# Side-chain swaps in a minibinder for a rhodanese domain-containing protein

Target, a rhodanese domain-containing protein from Ponticaulis sp. (possibly a single domain of it): MLAFINQNETRTLQMKRITAPLILSALTFCGIANAEGIRTPDEVVAHMVEGVDHVDNAYVQERMKANPDLLLLDVRTVPEFKAGRIEGATNVPRGVVEFRMADGNYSSDQEIIVTCSMGYRAADVTKTLEEMGYTNVRAHRGTRSWQEAELPFDPPPAEDDE

Starting minibinder, 83 residues: DLLYMNKQIFQEEKNSLYYIVEHIDDDEDKKEFSKFLDDLNEKVKNLVKESKDEEEKMSIFLQGQQAINEYPRSYMLRKLKRQ

Backbone model:
């Protein structure tokens, strides 16, 4: 692991034992059940969304209207997308987003809003796209929030039990 | 429910990555990806089998999702740097 904070440029000083963030990626895979036990779902999700501000439904609606070139990325699984989606969304499942965006020949300033069911996959992908060099990416709160607001969903949700 | 949803997400993202692996040209990369996926799948199965409640199962599926999605990013970033 790169000892990023231990590069010594530093750190004589402020080496507060908080210097192992990159190691966590490997430990997360190896340590799904580590010596400290299994993290709670809330703790895992909090890590996914760290540092990402989500945009609400009103923001997405305004941008869809104002910019016909907006790329609304739905990073949910194929079965989730087939069951219903925000009209105009393009399905690029989270696990393949790096490959599909590279093939898409998008400019670095392409306006992208990423959505999923509850916002955490969208936050994850937003970070990935920013690391790839995209400069105009935002995470949406998710299709559940959209459906709760009774906004257009294609196909529309089934009627109640009627 | 949330547990069922996250189990399905893990399964679908795992399946998508197996599909990508089948289309990798480099034999050593293909072996590396295949071993990663096989090991992760077995680890998740064993942890779920031994888990004590639904909260632990959900966390295991969420962490499995993270592992799947982090590995493709690392591969893609290495490939882009070589370009």
């Amino acid at each position: 692991m790169l000892a990023f904070i231990n590069q010594n440029e530093t750190r004589t000083l402020q080496m507060k034992r908080i210097t192992a963030p990159l190691i966590l990626s490997a430990l997360t895979f190896c340590g799904i059940a580590n010596a400290e036990g299994i993290r709670t779902p809330d703790e895992v999700v909090a890590h996914m969304v760290e540092g990402v501000d989500h945009v609400d439904n009103a923001y997405v609606q305004e941008r869809m209207k104002a910019n016909p070139d907006l790329l609304l990325l739905d990073v949910r699984t194929v079965p989730e997308f087939k069951a219903g989606r925000i009209e105009g969304a393009t399905n690029v499942p989270r696990g393949v987003v790096e490959f599909r965006m590279a093939d898409g020949n998008y400019s670095s300033d392409q306006e992208i809003i990423v959505t999923c069911s509850m916002g955490y996959r969208a936050a994850d992908v937003t970070k990935t796209l920013e690391e790839m060099g995209y400069t105009n990416v935002r995470a949406h709160r998710g299709t559940r929030s959209w459906q709760e607001a009774e906004l257009p969903f294609d196909p529309p949700p089934a009627e109640d039990d009627e | 429910d949330l547990l069922y949803m996250n189990k399905q997400i893990f399964q679908e993202e795992k399946n998508s990555l197996y599909y990508i692996v089948e289309h990798i040209d480099d034999d050593e990369d293909k072996k590396e990806f295949s071993k990663f996926l096989d090991d992760l799948n077995e680890k998740v199965k064993n942890l779920v089998k031994e888990s004590k409640d639904e909260e632990e199962k959900m966390s295991i599926f969420l962490q499995g999702q993270q592992a799947i999605n982090e590995y493709p990013r690392s591969y893609m970033l290495r490939k882009l740097k070589r370009q």

The binder met the target mainly through its first and third helices. Helix 1 ran past target Met118, Tyr120 and Arg121 to the loop holding Arg94 and Val96. Helix 3 stretched from a largely nonpolar patch at target Ile38, Pro41, Val44 and Met48 to the surface around target Glu98, Phe99, Asp124 and Thr128.

All structures and outcomes here were predicted by a model, and none was measured. Each variant was made from the working design, the best one up to that point, and compared with it.

## 1. Arginine in place of Leu17

Putting arginine in place of Leu17, in helix 1, raised the predicted affinity. The leucine had made no steady contact, whereas the arginine formed a salt bridge with target Glu98 and a hydrogen bond to the backbone of target Gly95. Its long reach and charged, hydrogen-donating tip probably suited this polar spot. The binder also shifted, bringing its Ser16 against target Gly95 and taking its Tyr75 off target Phe99. This variant became the working design.

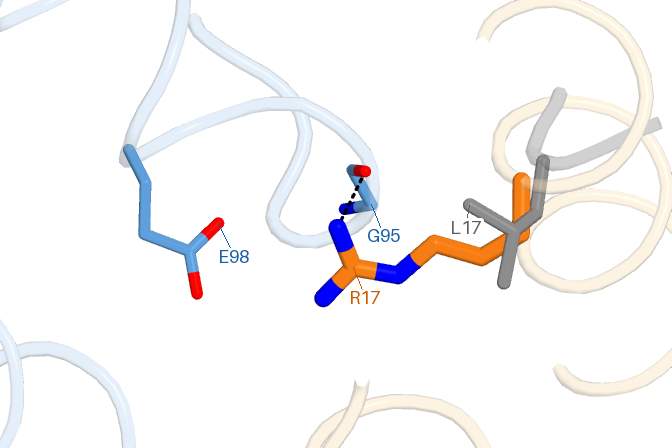
Arginine (orange) in place of Leu17 (gray), with target Gly95 and Glu98 (blue) and the old binder overlaid on the new pose. The close-ups each come from a single predicted structure, whose polar contacts are dashed; the text counts only contacts that most of the models share.

## 2. Alanine in place of Glu13, leucine in place of Phe36

The computed result for alanine in place of Glu13 and leucine in place of Phe36 was much weaker binding. In helix 1, Glu13 had rested against target Arg94 and paired with its charge, and the short, neutral alanine did neither. In helix 2, Leu36 found a new contact with target Leu22. The pose moved, and binder Gln65 lost its hydrogen bond to target Arg94. Either swap could have driven that rearrangement, and neither was kept.

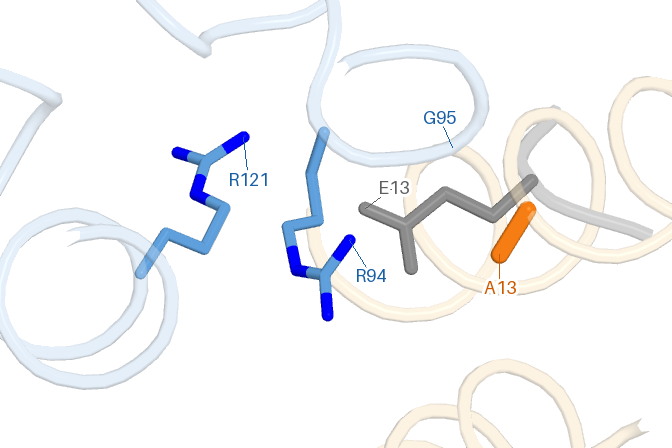
Alanine in place of Glu13, with target Arg94, Gly95 and Arg121.

## 3. Glutamine in place of Pro72

With glutamine in place of Pro72, in helix 3, the modelled grip on the target was about as tight as before. Unlike the proline, the glutamine hydrogen-bonded to target Glu98 and the Gly95 backbone and leaned on target Phe99. However, the binder repositioned, and its Glu13 lost hold of target Arg94. The gains and losses may have cancelled. The working design stayed as it was.

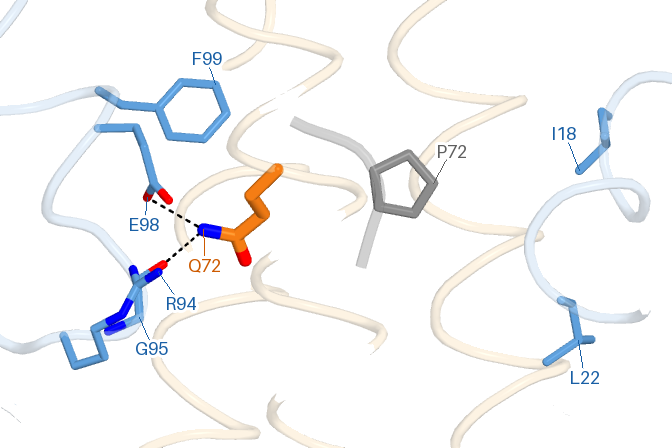
Glutamine in place of Pro72, with target Ile18, Leu22, Arg94, Gly95, Glu98 and Phe99.

## 4. Aspartate in place of Glu32, tyrosine in place of Ser51

Aspartate in place of Glu32 and tyrosine in place of Ser51 sharply lowered the predicted affinity. The binder could no longer be placed reliably on the target. Neither original residue, one in helix 2 and one in a loop, had touched the target consistently, so the contacts did not explain the result. Both swaps were dropped.

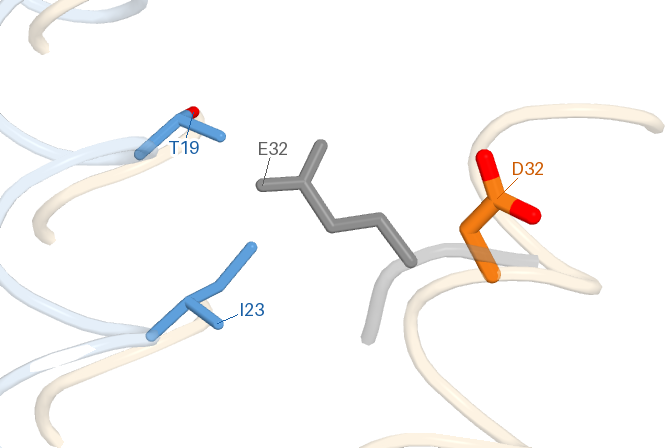
Aspartate in place of Glu32, overlaid on the earlier pose, with target Thr19 and Ile23.

## 5. Glutamine in place of Leu62, tryptophan in place of Tyr75

Computed for glutamine in place of Leu62 and tryptophan in place of Tyr75, both in helix 3: far weaker binding, with no dependable pose. Leu62 had nestled against target Pro41, Val44 and Met48, while Tyr75 had no lasting contact. A polar amide would plausibly suit that greasy patch poorly, though the bulky tryptophan may also have contributed. The variant was set aside.

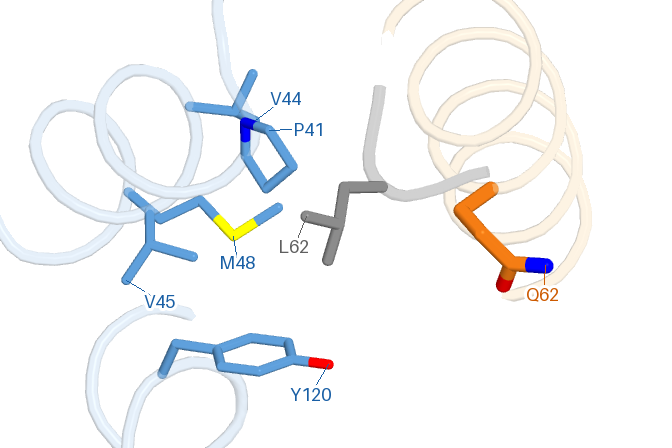
Glutamine in place of Leu62, overlaid on the earlier pose, with target Pro41, Val44, Val45, Met48 and Tyr120.

## 6. Glutamate in place of Ser16, lysine in place of Glu42

With glutamate in place of Ser16 and lysine in place of Glu42, the predicted grip was tighter than before. The small serine in helix 1 had touched only target Gly95. Glutamate lay along target Pro93, Gly95 and Val96 and hydrogen-bonded to the Gly95 backbone. Binder position 42, in helix 2, stayed out of the interface. Fuller coverage of the target loop was the likelier explanation, but the swaps were not tested separately. Both joined Arg17 in the working design.

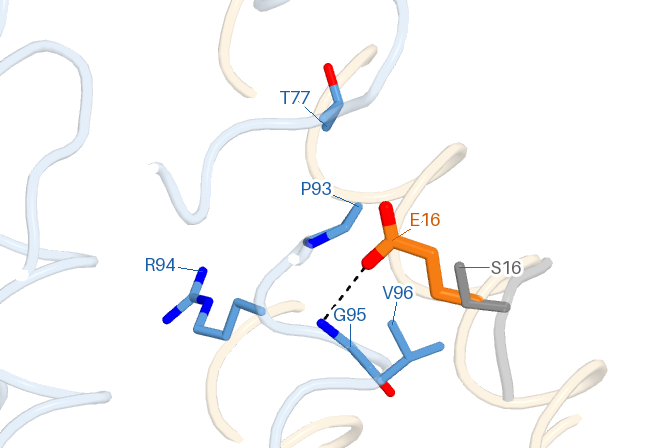
Glutamate in place of Ser16, with target Thr77, Pro93, Arg94, Gly95 and Val96.

## 7. Isoleucine in place of Leu2, arginine in place of Leu62

Isoleucine in place of Leu2 and arginine in place of Leu62 greatly lowered the expected affinity and left the pose uncertain. Leu2, at the start of helix 1, had touched target Met118, and Leu62 had sat against target Pro41, Val44 and Tyr120. Pushing a long, charged side chain into that patch looked more damaging than exchanging leucine for its isomer, although the effects could not be separated. Both leucines stayed.

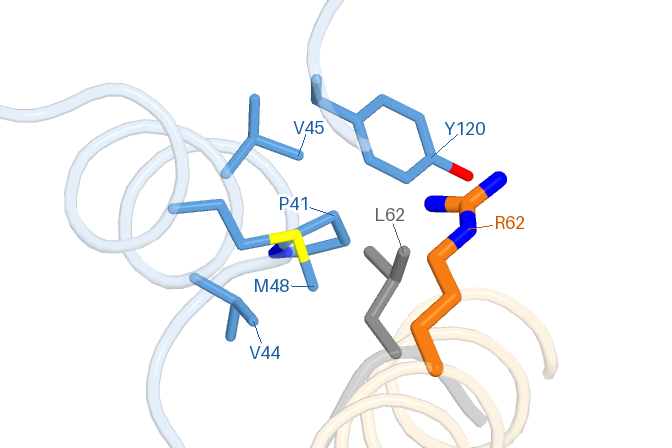
Arginine in place of Leu62, overlaid on the earlier pose, with target Pro41, Val44, Val45, Met48 and Tyr120.

## 8. Methionine in place of Leu2, phenylalanine in place of Leu77

For methionine in place of Leu2 and phenylalanine in place of Leu77, computed binding was essentially unaltered. Methionine preserved the contact with target Met118. Late in helix 3, phenylalanine still met target Glu131 but gave up target Met132. Elsewhere, binder Leu62 gained target Met48 and binder Leu80 left target Ala102. These outlying positions seemed to tolerate other hydrophobic residues, but the swaps were not carried forward.

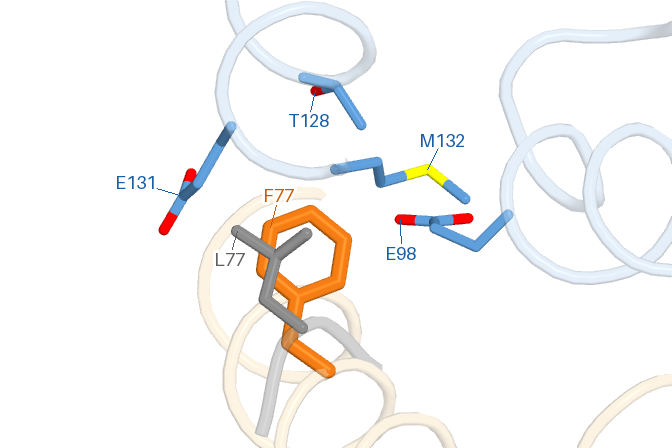
Phenylalanine in place of Leu77, with target Glu98, Thr128, Glu131 and Met132.

## 9. Lysine in place of Arg17, alanine in place of Leu62

With lysine in place of Arg17 and alanine in place of Leu62, the modelled grip was far looser, and no convincing complex emerged. Lysine kept the charge but lacked the forked tip of the arginine that had engaged target Gly95 and Glu98. Alanine was probably too small to cover target Pro41, Val44 and Tyr120. Either loss could have mattered, and the variant was discarded.

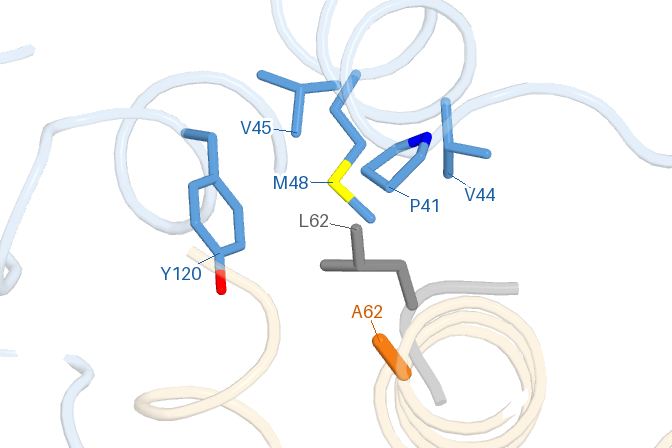
Alanine in place of Leu62, overlaid on the earlier pose, with target Pro41, Val44, Val45, Met48 and Tyr120.

## 10. Aspartate in place of Glu12, histidine in place of Leu62, methionine in place of Lys81

Together, these three swaps lowered the predicted affinity steeply, leaving no trustworthy pose. Aspartate shortened a helix 1 side chain that had reached target Thr77 and Pro79, while Lys81, near the binder's end, had no regular partner. Histidine put a flat, polar ring where Leu62 had met target Pro41, Val44 and Tyr120. Suspicion again fell on losing that leucine, without proof. None of the swaps was retained.

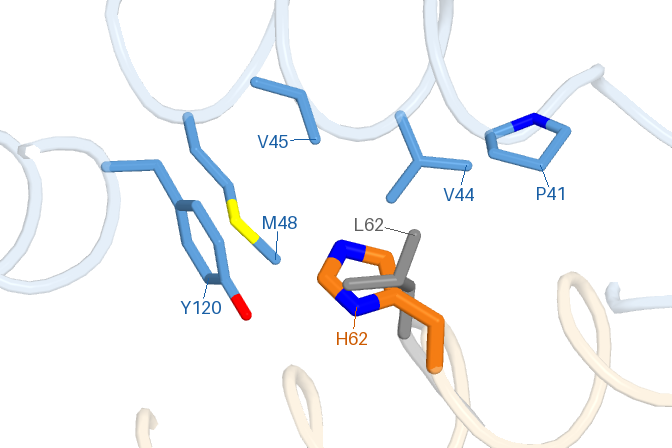
Histidine in place of Leu62, overlaid on the earlier pose, with target Pro41, Val44, Val45, Met48 and Tyr120.

## 11. Phenylalanine in place of Leu2, tyrosine in place of Leu47, valine in place of Ser74

The computed result for this trio was much weaker binding, with the binder's placement unresolved. Leu2 had contacted target Met118, Leu47 in helix 2 had met target Ile32 and Ala33, and Ser74 in helix 3 had touched target Pro21. Every replacement was larger, so crowding at the interface or between the binder's helices was possible. No single cause stood out, and the working design was unchanged.

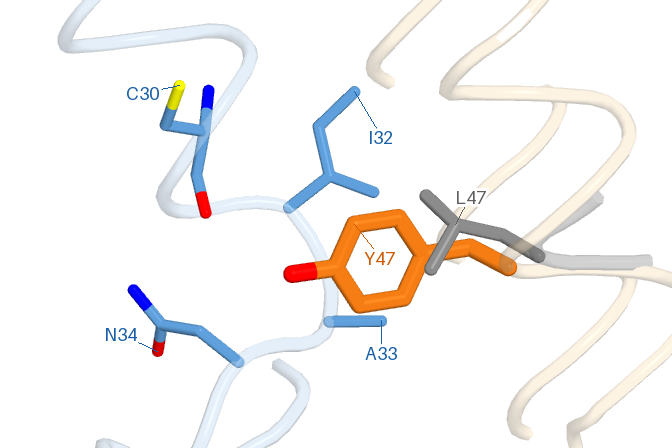
Tyrosine in place of Leu47, overlaid on the earlier pose, with target Cys30, Ile32, Ala33 and Asn34.

## 12. Methionine in place of Arg17, leucine in place of Ile60

With methionine in place of Arg17 and leucine in place of Ile60, the expected grip was looser than before. Methionine still lay on target Gly95 but made neither the backbone hydrogen bond nor the salt bridge to target Glu98. The neighbouring binder Glu16 also lost its hold on target Gly95. In helix 3, Leu60 settled against target Ile38, where isoleucine had only grazed target Ile32. The lost polar bonds probably outweighed that gain, and both swaps were dropped.

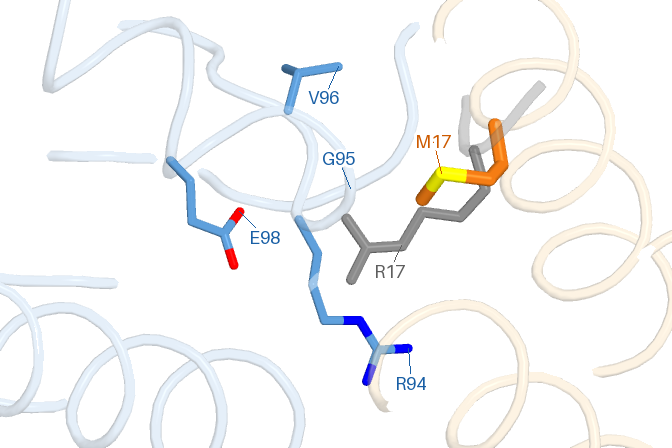
Methionine in place of Arg17, with target Arg94, Gly95, Val96 and Glu98.

## 13. Valine in place of Leu62, tryptophan in place of Leu77

Valine in place of Leu62 and tryptophan in place of Leu77 cut the predicted affinity severely, and no reliable pose was found. Valine, though hydrophobic, is shorter than leucine and less favorable in a helix, so it may have fitted target Pro41, Val44 and Tyr120 poorly. Tryptophan may also have been too large beside target Glu131 and Met132. The variant was not kept.

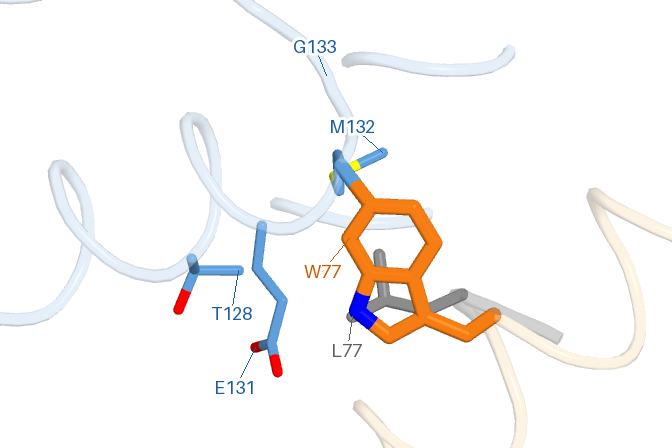
Tryptophan in place of Leu77, with target Thr128, Glu131, Met132 and Gly133.

## 14. Lysine in place of Arg17

Computed for lysine in place of Arg17 alone: far weaker binding. The lysine held neither target Gly95 nor Glu98. The pose changed, and binder Arg73 left target Asp124 and Thr128 for a salt bridge with target Glu131. Positive charge alone was evidently insufficient, perhaps because arginine's broad guanidinium group can serve several acceptors at once. This swap might also have accounted for variant 9 without any harm from the alanine. Arg17 stayed.

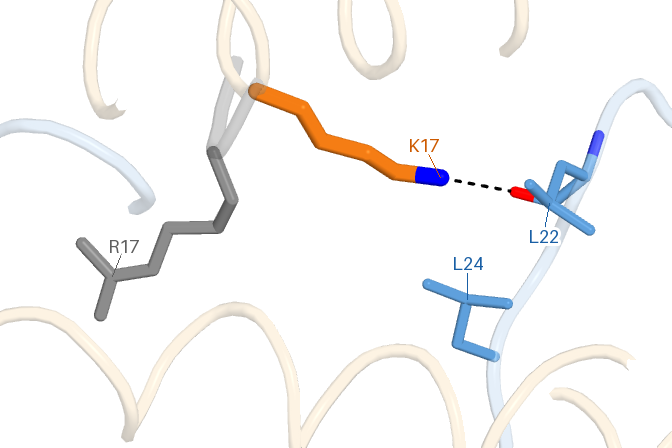
Lysine in place of Arg17, with target Leu22 and Leu24 and the old binder overlaid on the new pose.

## 15. Glutamate in place of Gln66, glutamine in place of Pro72, arginine in place of Lys79

With these three helix 3 swaps, the modelled grip was tighter than before. Glu66 turned a hydrogen bond with target Arg39 into a salt bridge, added a hydrogen bond to target His47 and stayed against target Met48. Gln72 bonded to target Glu98 and the Gly95 backbone, and both it and Arg79 lay on target Phe99. Their predecessors, Pro72 and Lys79, had made no stable contact.

Binder Asn69 gained hydrogen bonds to target Arg94 and Asp124. Meanwhile, binder Glu13 lost its salt bridge, and binder Arg17 lost its bonds to target Gly95 and Glu98 and came near the like charge of target Arg94. Gln72 appeared to take over Arg17's partners. Since it had made little difference alone in variant 3, the gain probably depended on its companions or on the swaps adopted since. All three entered the working design.

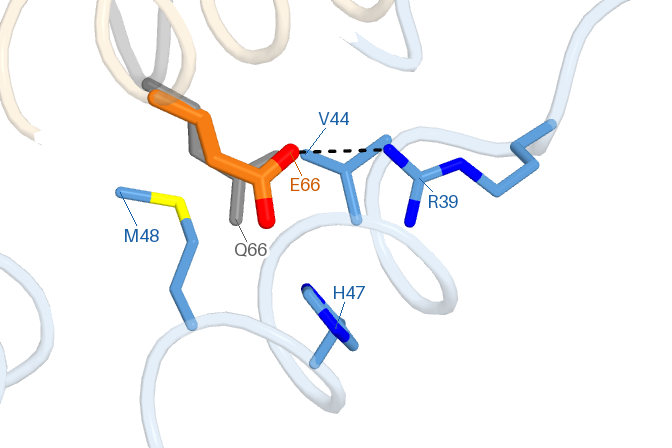
Glutamate in place of Gln66, with target Arg39, Val44, His47 and Met48.

## 16. Proline in place of Ile20

Proline in place of Ile20 drastically lowered the predicted affinity, leaving no credible pose. The isoleucine had covered target Val96 and Phe99. Proline offers less nonpolar reach and cannot donate a backbone hydrogen bond, so it probably both weakened that packing and distorted helix 1. The swap was rejected.

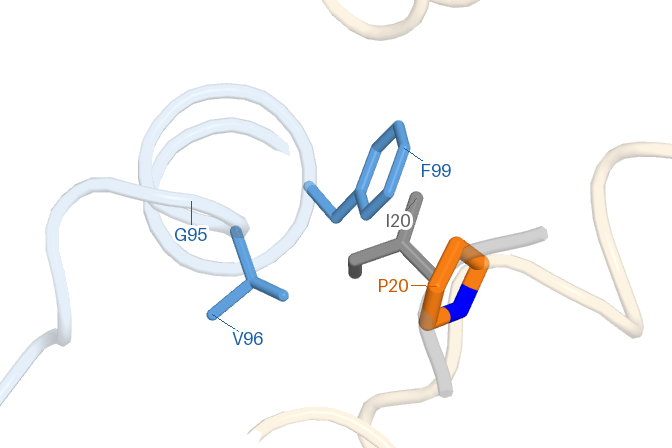
Proline in place of Ile20, with target Gly95, Val96 and Phe99.

## 17. Glutamate in place of Met5, proline in place of Ile20, lysine in place of His23

For these three helix 1 swaps, computed binding was far weaker and the binder's position was uncertain. Met5 had only brushed target Ser117, and His23 had no persistent contact. The proline, which again displaced the partner of target Val96 and Phe99, had been enough for a large loss by itself, so little could be inferred about the other two. None was adopted.

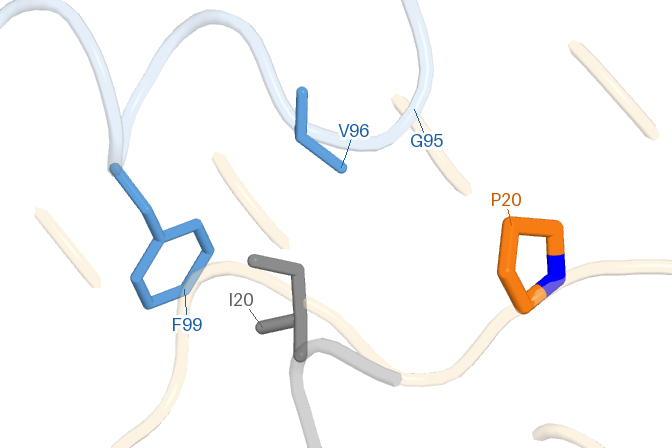
Proline in place of Ile20, overlaid on the earlier pose, with target Gly95, Val96 and Phe99.

## The final design and what the predictions favored

Variant 15 was the best overall, with far stronger predicted binding than the start. It carried six new residues: Glu16, Arg17, Lys42, Glu66, Gln72 and Arg79.

Final sequence: DLLYMNKQIFQEEKNERYYIVEHIDDDEDKKEFSKFLDDLNKKVKNLVKESKDEEEKMSIFLQGQEAINEYQRSYMLRRLKRQ

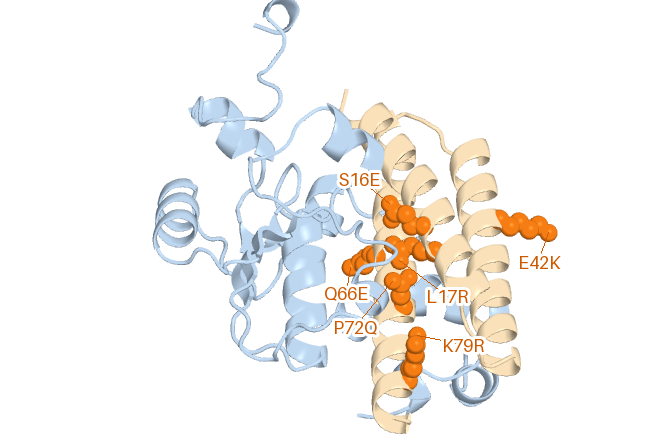
The whole final complex, with the target pale blue, the binder pale orange and the side chains that differ from the start as orange spheres.

The predictions favored aliphatic side chains on two nonpolar patches: binder Leu62 on target Pro41, Val44 and Tyr120, and binder Ile20 on target Val96 and Phe99. Every variant lacking Leu62 fared far worse, though each carried other swaps, and Ile20 was tested only against proline.

Around target Gly95 and Glu98, they favored long, hydrogen-bonding side chains, namely binder Glu16, Arg17 and, in combination, Gln72. The best design also paired binder Glu66 with target Arg39 and binder Arg73 with target Asp124, bonded binder Asn69 to target Arg94, and laid binder Arg79 on target Phe99. At the edges, binder positions 2 and 77 tolerated methionine and phenylalanine, respectively.

The predictions argued against proline at binder position 20, against trading Arg17 for lysine or a nonpolar residue and, less directly, against a smaller, polar or charged side chain in place of Leu62.